# Side-chain edits in a nanobody against a Frankia plasmid stabilization protein

The target was a plasmid stabilization protein from Frankia: MSDLYDVQWSRSARRAIAEELPESVASAVLKLATGPLREEPRRVGKPLHEPFDGLWSARRATYRVIYSIDDDKRLVMIEMVKRRRHSYRP

The starting nanobody, numbered sequentially rather than by an antibody scheme, was: QVQLQESGGGLVQPGGSLRLSCAASGSISSSDIVGWYRQAPGKQREPVAISFNDGSITYAEPVKGRFTISRDNAQNKVYLQMNSLKPEDTAVYYCWLLKYPSGTESWGQGTQVTVSS

Here is the predicted structure of the unmutated complex.
Amino acid sequence: MSDLYDVQWSRSARRAIAEELPESVASAVLKLATGPLREEPRRVGKPLHEPFDGLWSARRATYRVIYSIDDDKRLVMIEMVKRRRHSYRP
Amino acid sequence: QVQLQESGGGLVQPGGSLRLSCAASGSISSSDIVGWYRQAPGKQREPVAISFNDGSITYAEPVKGRFTISRDNAQNKVYLQMNSLKPEDTAVYYCWLLKYPSGTESWGQGTQVTVSS
Repeated sequence: MSDLYDVQWSRSARRAIAEELPESVASAVLKLATGPLREEPRRVGKPLHEPFDGLWSARRATYRVIYSIDDDKRLVMIEMVKRRRHSYRP
Repeated sequence: QVQLQESGGGLVQPGGSLRLSCAASGSISSSDIVGWYRQAPGKQREPVAISFNDGSITYAEPVKGRFTISRDNAQNKVYLQMNSLKPEDTAVYYCWLLKYPSGTESWGQGTQVTVSS
């Protein structure tokens, strides 16, 4: 079926994967992007509010992926990947 | 599971070249992400080159301009052309594949590259 989104990577996101993130975090981001994000990008994350309209955020314990969705092109552009400092209250 | 087997490693003098090959037991498609990693003695494994599903390629800074990753979809192979080799490139080099849609990572067994005068 041709309903899947294509995933593209910004220069910043590629640099994070190749140079900045720990290997386990980079692997998790890649698996998210090549699976769930391609299949259901609106379920995997949440839309951001002004002034970031048009962007989405998928948050996980150790990282956040910022992306946009273009339904006409069936395209998800991964704009940024950030490692999260995990901080819980006792 | 796709199995990966590297070849083409060896001993080479500084300034020399090597071409690594990676044969996959199954199909490699444009939706898959492929790459090369390396591990030098006493160091953690690190990425060297990654070819993304959108055709974009990223190299680690120490190898930019010297190494080139490529694919051959017809033969299910991935290559790493390594030019202008330096002693610090000495490492075991691993082929890596992330399959779509399974999300399964596959690693090769590694091939030794030694750059020594």

All structures and outcomes described here were predicted by computation, and none was tested experimentally.

## 1. Asn53 to Ser and Tyr100 to Asn

In the binder's CDR2, Asn53 hydrogen-bonded to target Trp9 and the Val7 backbone, while Tyr100 in CDR3 lay against target Leu4, Thr34 and Arg38. Given Ser and Asn at these respective positions, the binder was expected to bind worse. No reliable complex emerged, so the shorter side chains could only be suspected of falling short of their partners. The starting design remained the baseline.

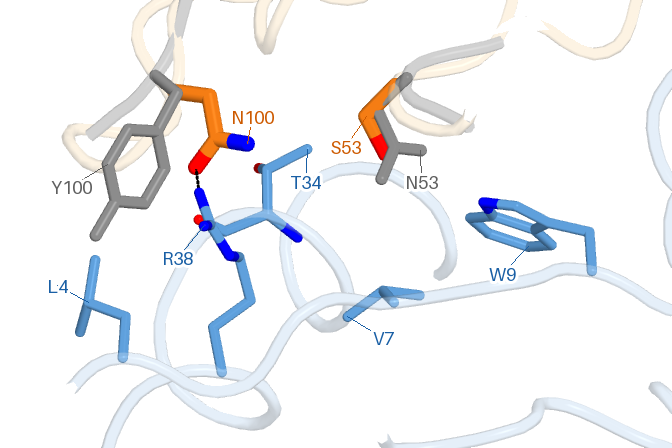
Asn53 to Ser and Tyr100 to Asn, with old side chains gray, new ones orange, and target Leu4, Val7, Trp9, Thr34 and Arg38 blue. Here and below, any dashes link polar atoms that lie close in one sampled model; the text counts only contacts that most of the models share.

## 2. Pro101 to Asp and Ser102 to Gly

Neither original CDR3 residue was in regular contact with the target. Pro101 to Asp with Ser102 to Gly left the nanobody a much stronger predicted binder and became the baseline. Asp101 formed a salt bridge with target Arg38. Binder Tyr100 left target Leu4 and gained hydrogen bonds to the Val7 backbone and, through its own backbone, to Arg38. Complementary charge and a more flexible loop may both have helped, but their contributions were not separated.

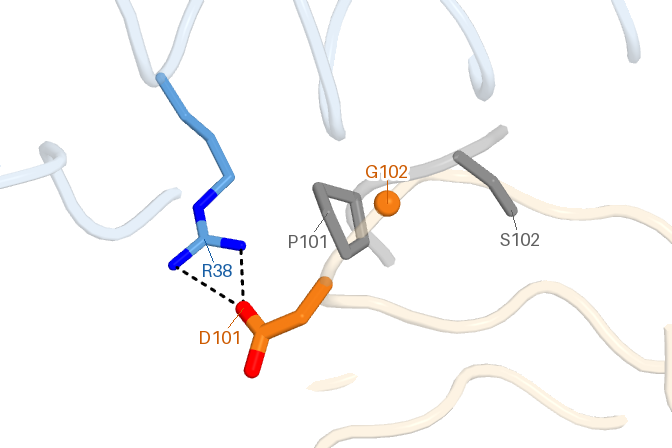
Pro101 to Asp and Ser102 to Gly beside target Arg38.

## 3. Tyr100 to Arg and Glu105 to Arg

Binder Tyr100 now hydrogen-bonded to target Asp6 and the Val7 backbone, besides contacting Thr34 and Arg38. Glu105, also in CDR3, hydrogen-bonded to target Ser27 and paired with Lys31. Changing both to Arg greatly weakened predicted binding. Arg100 sat beside the like-charged target Arg38, which lost its bridge to binder Asp101. Arg105 reached target Ser27 and Leu30, but not Lys31. Added positive charge probably suited this basic surface poorly.

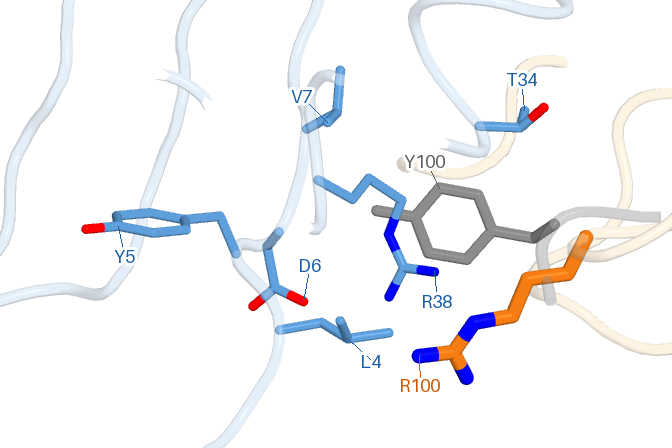
Tyr100 to Arg among target residues including Asp6, Val7, Thr34 and Arg38.

## 4. Asp54 to Val and Thr58 to Ile

In CDR2, Asp54 grazed target Gln8 and Trp9, while Thr58 hydrogen-bonded to target Arg14 and rested against it and Ala18. Placing Val at 54 and Ile at 58 sharply weakened modelled binding to the target. The binding geometry was uncertain. Neither new side chain could hydrogen-bond, so lost polar interactions were a plausible cause.

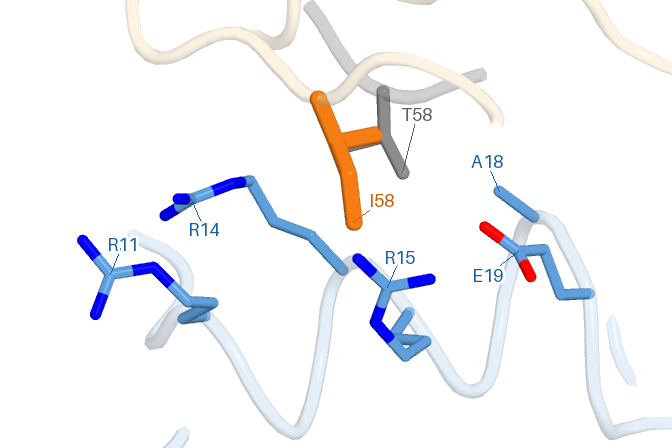
Thr58 to Ile near target Arg11, Arg14, Arg15, Ala18 and Glu19.

## 5. Asp54 to Asn and Tyr100 to Thr

This variant neutralized binder Asp54, at the edge of target Gln8 and Trp9, and shortened Tyr100, which spanned target Asp6, Val7, Thr34 and Arg38. Predicted affinity fell steeply, and the binder could not be placed reliably. Thr retained a hydroxyl but probably lacked the reach of Tyr, although Asn54 may also have contributed.

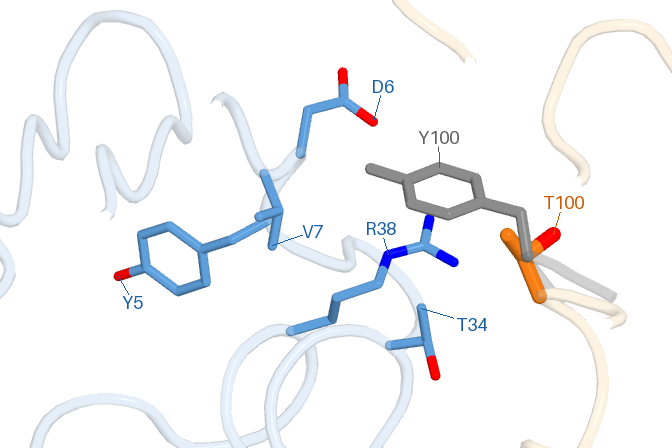
Tyr100 to Thr, overlaid on the baseline pose, with target Tyr5, Asp6, Val7, Thr34 and Arg38.

## 6. Asp32 to Asn and Asp101 to Arg

Asp32 in CDR1 had no lasting target contact, whereas binder Asp101 paired with target Arg38. Following their replacement by Asn and Arg, respectively, the binder was predicted to bind far more weakly. No dependable structure resulted. Repulsion between binder Arg101 and target Arg38 was a reasonable inference, though the CDR1 edit could not be excluded.

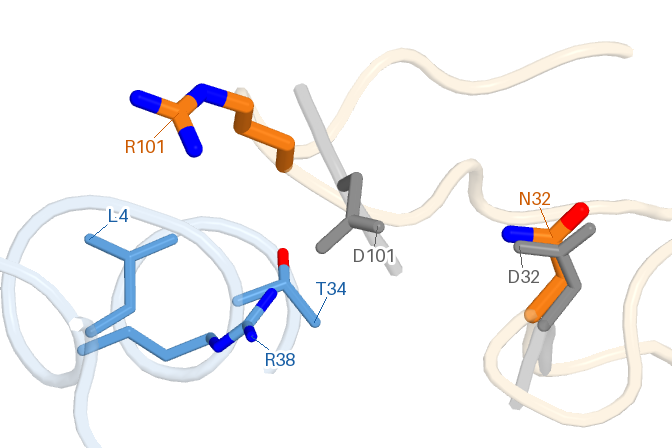
Asp32 to Asn and Asp101 to Arg, overlaid on the baseline pose, with target Leu4, Thr34 and Arg38.

## 7. Ile33 to Leu and Lys99 to Asn

Ile33 in CDR1 brushed target Leu30 and Thr34, and Lys99 in CDR3 just reached the same threonine. With Leu33 and Asn99, the binder was expected to bind better, and both edits joined the baseline. Leu33 kept only a light touch on target Leu30, and Asn99 had no consistent partner. These contacts did not explain the gain.

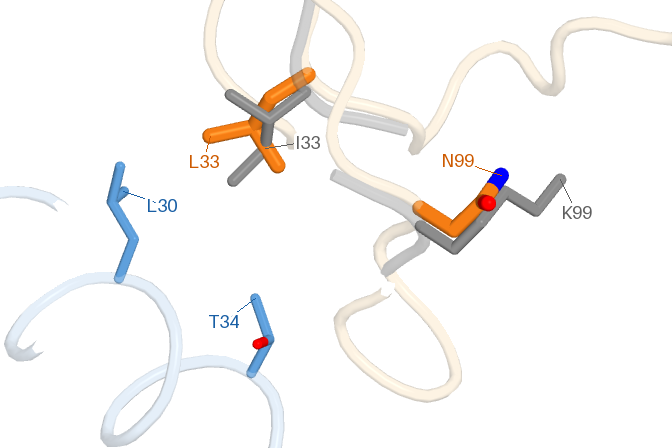
Ile33 to Leu and Lys99 to Asn near target Leu30 and Thr34.

## 8. Trp96 to Leu and Gly103 to Arg

Within CDR3, Trp96 rested on target Leu30, and Gly103 skimmed target Lys31 and Thr34. Trp96 to Leu with Gly103 to Arg left a much weaker predicted binder with no well-defined placement. Leu may have covered the hydrophobic helix surface less fully, or Arg may have brought unwelcome bulk and charge near target Lys31.

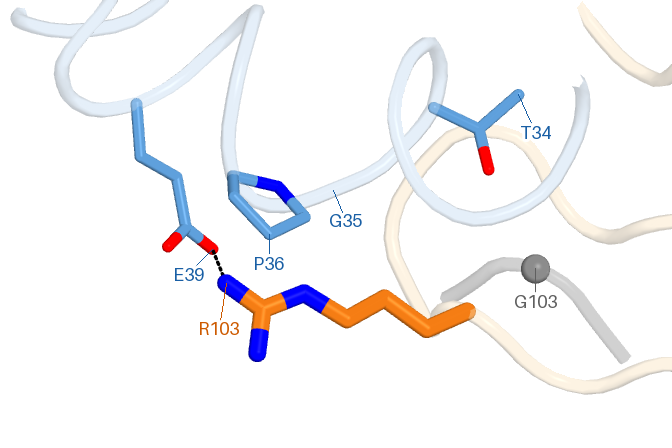
Gly103 to Arg near target Thr34, Gly35, Pro36 and Glu39.

## 9. Phe52 to Tyr

Phe52 in CDR2 nestled among target Trp9, Arg14 and Ile17, where a strand met a helix. Phe52 to Tyr greatly weakened computed binding, and no trustworthy complex was obtained. Since the edit added only a hydroxyl, the site probably lacked either room or a hydrogen-bonding partner for it.

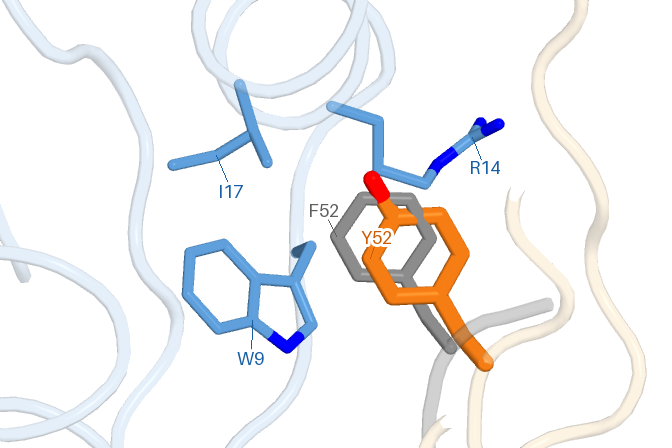
Phe52 to Tyr, overlaid on the baseline pose, with target Trp9, Arg14 and Ile17.

## 10. Asp101 to Tyr

Binder Asp101, the salt-bridge partner of target Arg38, was here edited alone. Tyr at this position markedly weakened predicted binding to the target. Its ring lay against Arg38 but offered no opposing charge, suggesting that a small acidic residue suited this loop position better than a bulky neutral one.

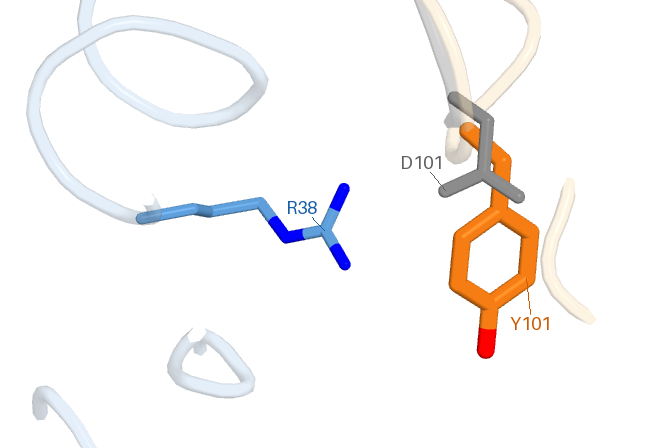
Asp101 to Tyr beside target Arg38.

## 11. Ser56 to Leu and Tyr100 to Phe

Ser56 in CDR2 touched and hydrogen-bonded to target Arg14, while the Tyr100 side chain bonded to target Asp6 and the Val7 backbone. Predicted affinity for the variant with Leu56 and Phe100 went down. Leu56 still touched target Arg14, and Phe100 lay against target Val7, Thr34 and Arg38, but the side-chain hydrogen bonds were gone, which probably explained the decline. Framework Tyr37 also lost contact with target Glu23.

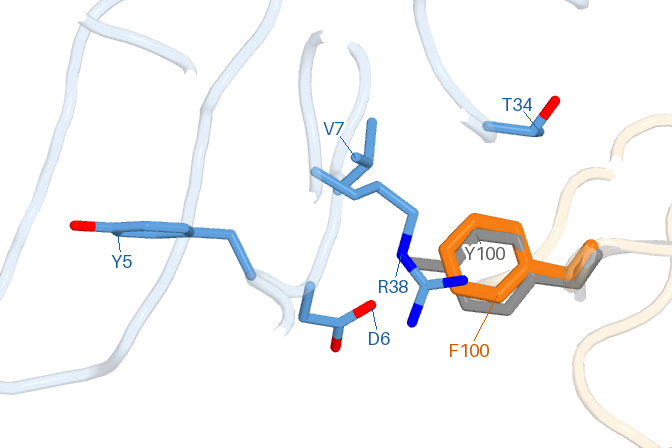
Tyr100 to Phe with target Tyr5, Asp6, Val7, Thr34 and Arg38.

## 12. Phe52 to Leu

This edit replaced the binder's ring against target Trp9, Arg14 and Ile17 with a smaller aliphatic group. Following Phe52 to Leu, the binder was computed to bind much more weakly, and its position was unresolved. Hydrophobicity alone seemed insufficient, perhaps because branched Leu could not reproduce a broad, flat surface.

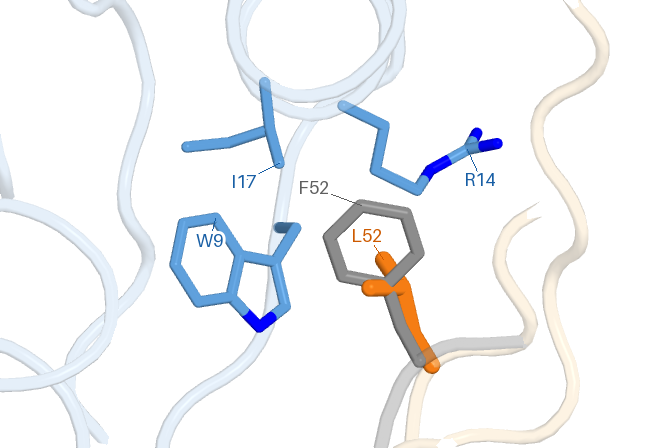
Phe52 to Leu, overlaid on the baseline pose, with target Trp9, Arg14 and Ile17.

## 13. Leu33 to Arg and Ile50 to Leu

Binder Leu33 grazed target Leu30, and Ile50 in CDR2 sat against target Ala18. Given Arg33 and Leu50, the binder was expected to bind far worse. No reliable arrangement was found. A charge beside hydrophobic target Leu30 may have been costly, as may the altered branching against Ala18.

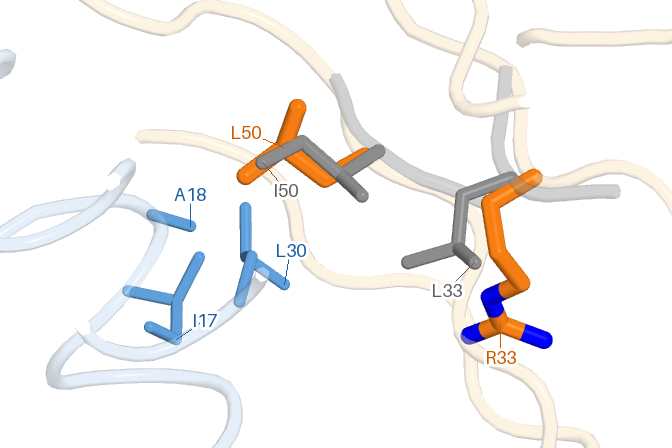
Leu33 to Arg and Ile50 to Leu, overlaid on the baseline pose, with target Ile17, Ala18 and Leu30.

## 14. Phe52 to Gln

Here a polar amide replaced the binder's ring among target Trp9, Arg14 and Ile17. Phe52 to Gln left a far weaker predicted binder without a settled binding mode. Together with the Tyr and Leu variants, this suggested that the site required both aromatic shape and a nonpolar tip.

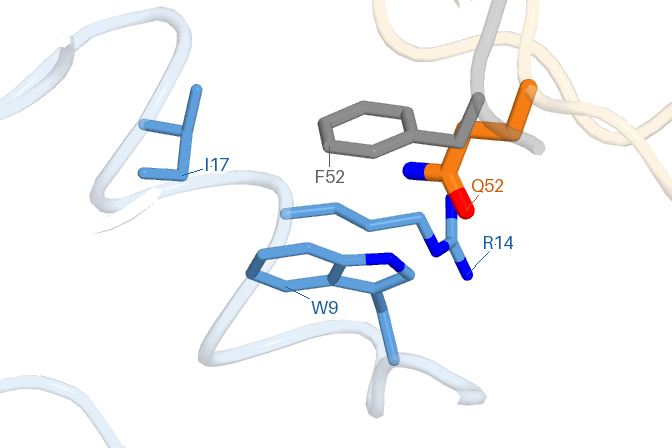
Phe52 to Gln, overlaid on the baseline pose, with target Trp9, Arg14 and Ile17.

## 15. Thr104 to Pro

Thr104 in CDR3 made no persistent contact with the target. Thr104 to Pro improved predicted binding and entered the baseline. Pro104 had no regular partner either, but binder Gly102 gained a backbone-to-backbone hydrogen bond with target Thr34, Glu105 bonded to target Ser27, and Asp54 settled against target Gln8. The salt bridge from binder Asp101 to target Arg38 disappeared, so it was apparently dispensable here. Proline probably acted indirectly, restricting the loop to a favorable shape.

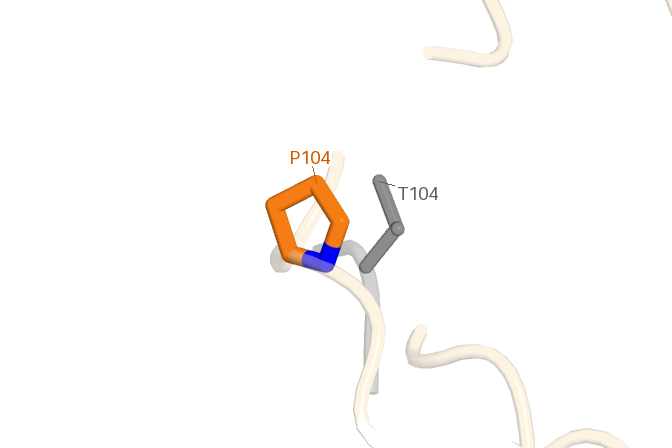
Thr104 to Pro, with no target residue near enough to be drawn.

## 16. Phe52 to Thr and Thr58 to Ile

Binder Phe52 still lay against target Trp9, Arg14 and Ile17, while Thr58 contacted target Ala18 and hydrogen-bonded to Arg14. Introducing Thr at 52 and Ile at 58 severely weakened modelled binding to the target and left the complex poorly defined. Losing the ring may have sufficed, given the earlier edits at 52, so the effect of Ile58 remained unknown.

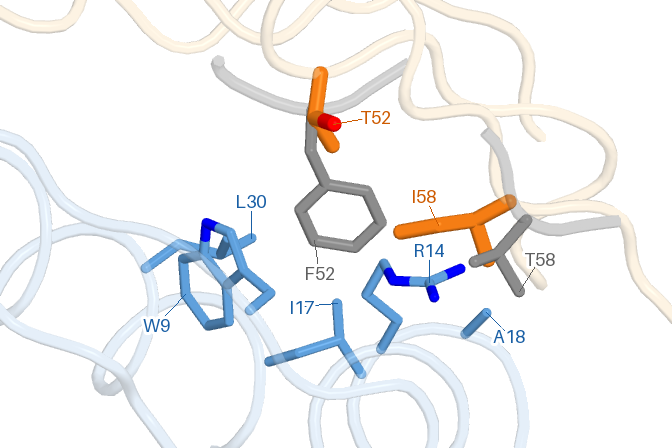
Phe52 to Thr and Thr58 to Ile, overlaid on the baseline pose, with target Trp9, Arg14, Ile17, Ala18 and Leu30.

## 17. Ser31 to Thr and Ile57 to Tyr

Ser31 in CDR1 had no regular target partner, and Ile57 in CDR2 only brushed target Arg14. Predicted affinity for the variant with Thr31 and Tyr57 dropped. Thr31 remained unengaged, while the Tyr57 backbone hydrogen-bonded to target Arg14. However, binder Thr58 lost its bond to that arginine and Ile50 lost contact with target Ala18, suggesting an unfavorable shift of CDR2.

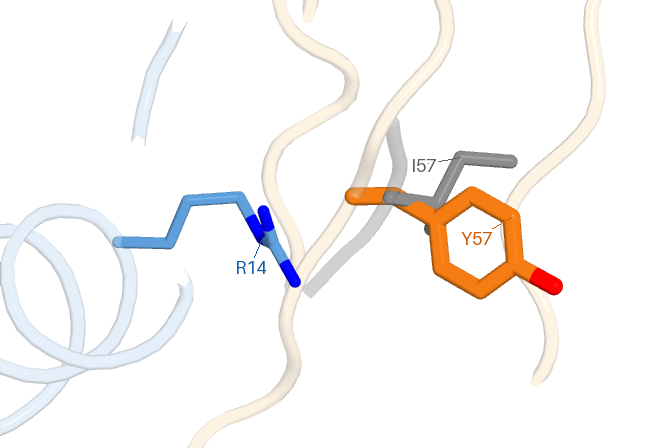
Ile57 to Tyr beside target Arg14.

## 18. Tyr100 to Phe

Binder Tyr100 hydrogen-bonded to the backbone of target Val7 and rested on Thr34 and Arg38. Following Tyr100 to Phe alone, the binder was predicted to bind much more weakly. Phe100 contacted the same target residues and kept its backbone bond to Arg38, and binder Asp101 even regained its salt bridge. The missing hydroxyl bond to target Val7 was therefore the likeliest cause.

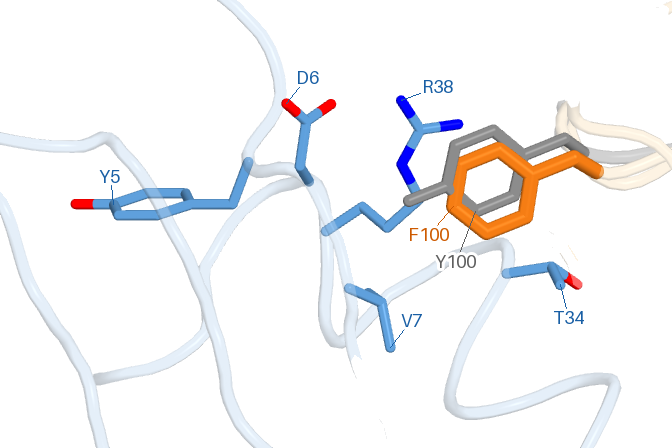
Tyr100 to Phe among target Tyr5, Asp6, Val7, Thr34 and Arg38.

## 19. Gly102 to Gln

Binder Gly102 shared a main-chain hydrogen bond with target Thr34. Given Gln instead, the binder was expected to bind far worse. Gln102 touched target Gly35 and hydrogen-bonded to Glu39, and binder Asp101 again paired with target Arg38, but the Thr34 bond was lost. The side chain probably prevented a close backbone approach that glycine had allowed.

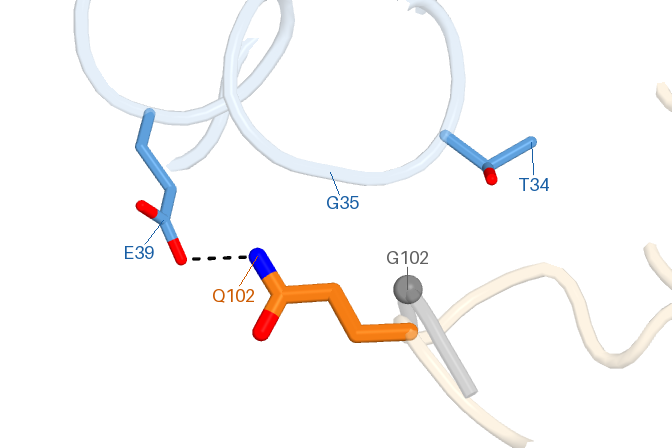
Gly102 to Gln near target Thr34, Gly35 and Glu39.

## The final design and what the predictions favored

Variant 15 was the best overall and was predicted to bind far better than the starting design. It carried Ile33 to Leu, Lys99 to Asn, Pro101 to Asp, Ser102 to Gly and Thr104 to Pro, and its interface was modelled with confidence.

Its sequence was: QVQLQESGGGLVQPGGSLRLSCAASGSISSSDLVGWYRQAPGKQREPVAISFNDGSITYAEPVKGRFTISRDNAQNKVYLQMNSLKPEDTAVYYCWLLNYDGGPESWGQGTQVTVSS

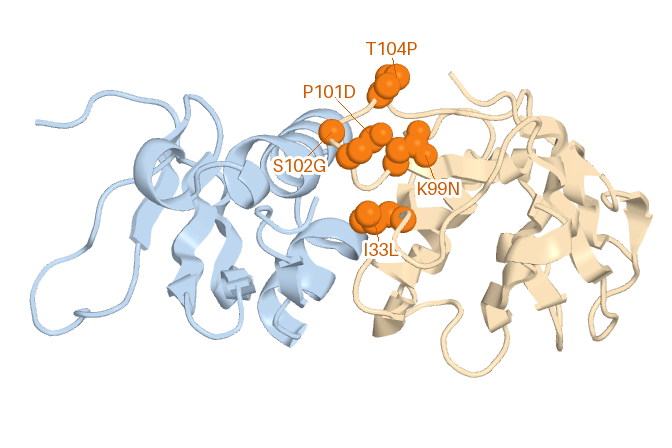
The final complex, with the target pale blue, the binder pale orange and side chains differing from the start as orange spheres.

The predictions most clearly favored two aromatic anchors in the binder: Phe52 against target Trp9, Arg14 and Ile17, and Tyr100 with its hydroxyl reaching the target Val7 backbone. In CDR3 they also favored a small acidic residue at 101, glycine at 102 and proline at 104, probably in part for loop shape.

Other preferences rested on paired edits and were less certain. These included polar Asn53, Asp54, Ser56 and Thr58 facing the target's strand and Arg14, hydrophobic Ile50 and Trp96 on target Ala18 and Leu30, and acidic Glu105 beside target Lys31. Framework contacts, such as the salt bridge from Arg45 to target Glu23, were never varied.

The predictions disfavored variants that put positive charge near target Lys31 or Arg38, replaced CDR2 hydrogen-bonding groups with hydrophobic ones, or added bulk at binder positions 101 and 102. Even exchanging Phe and Tyr at either anchor carried a large predicted cost.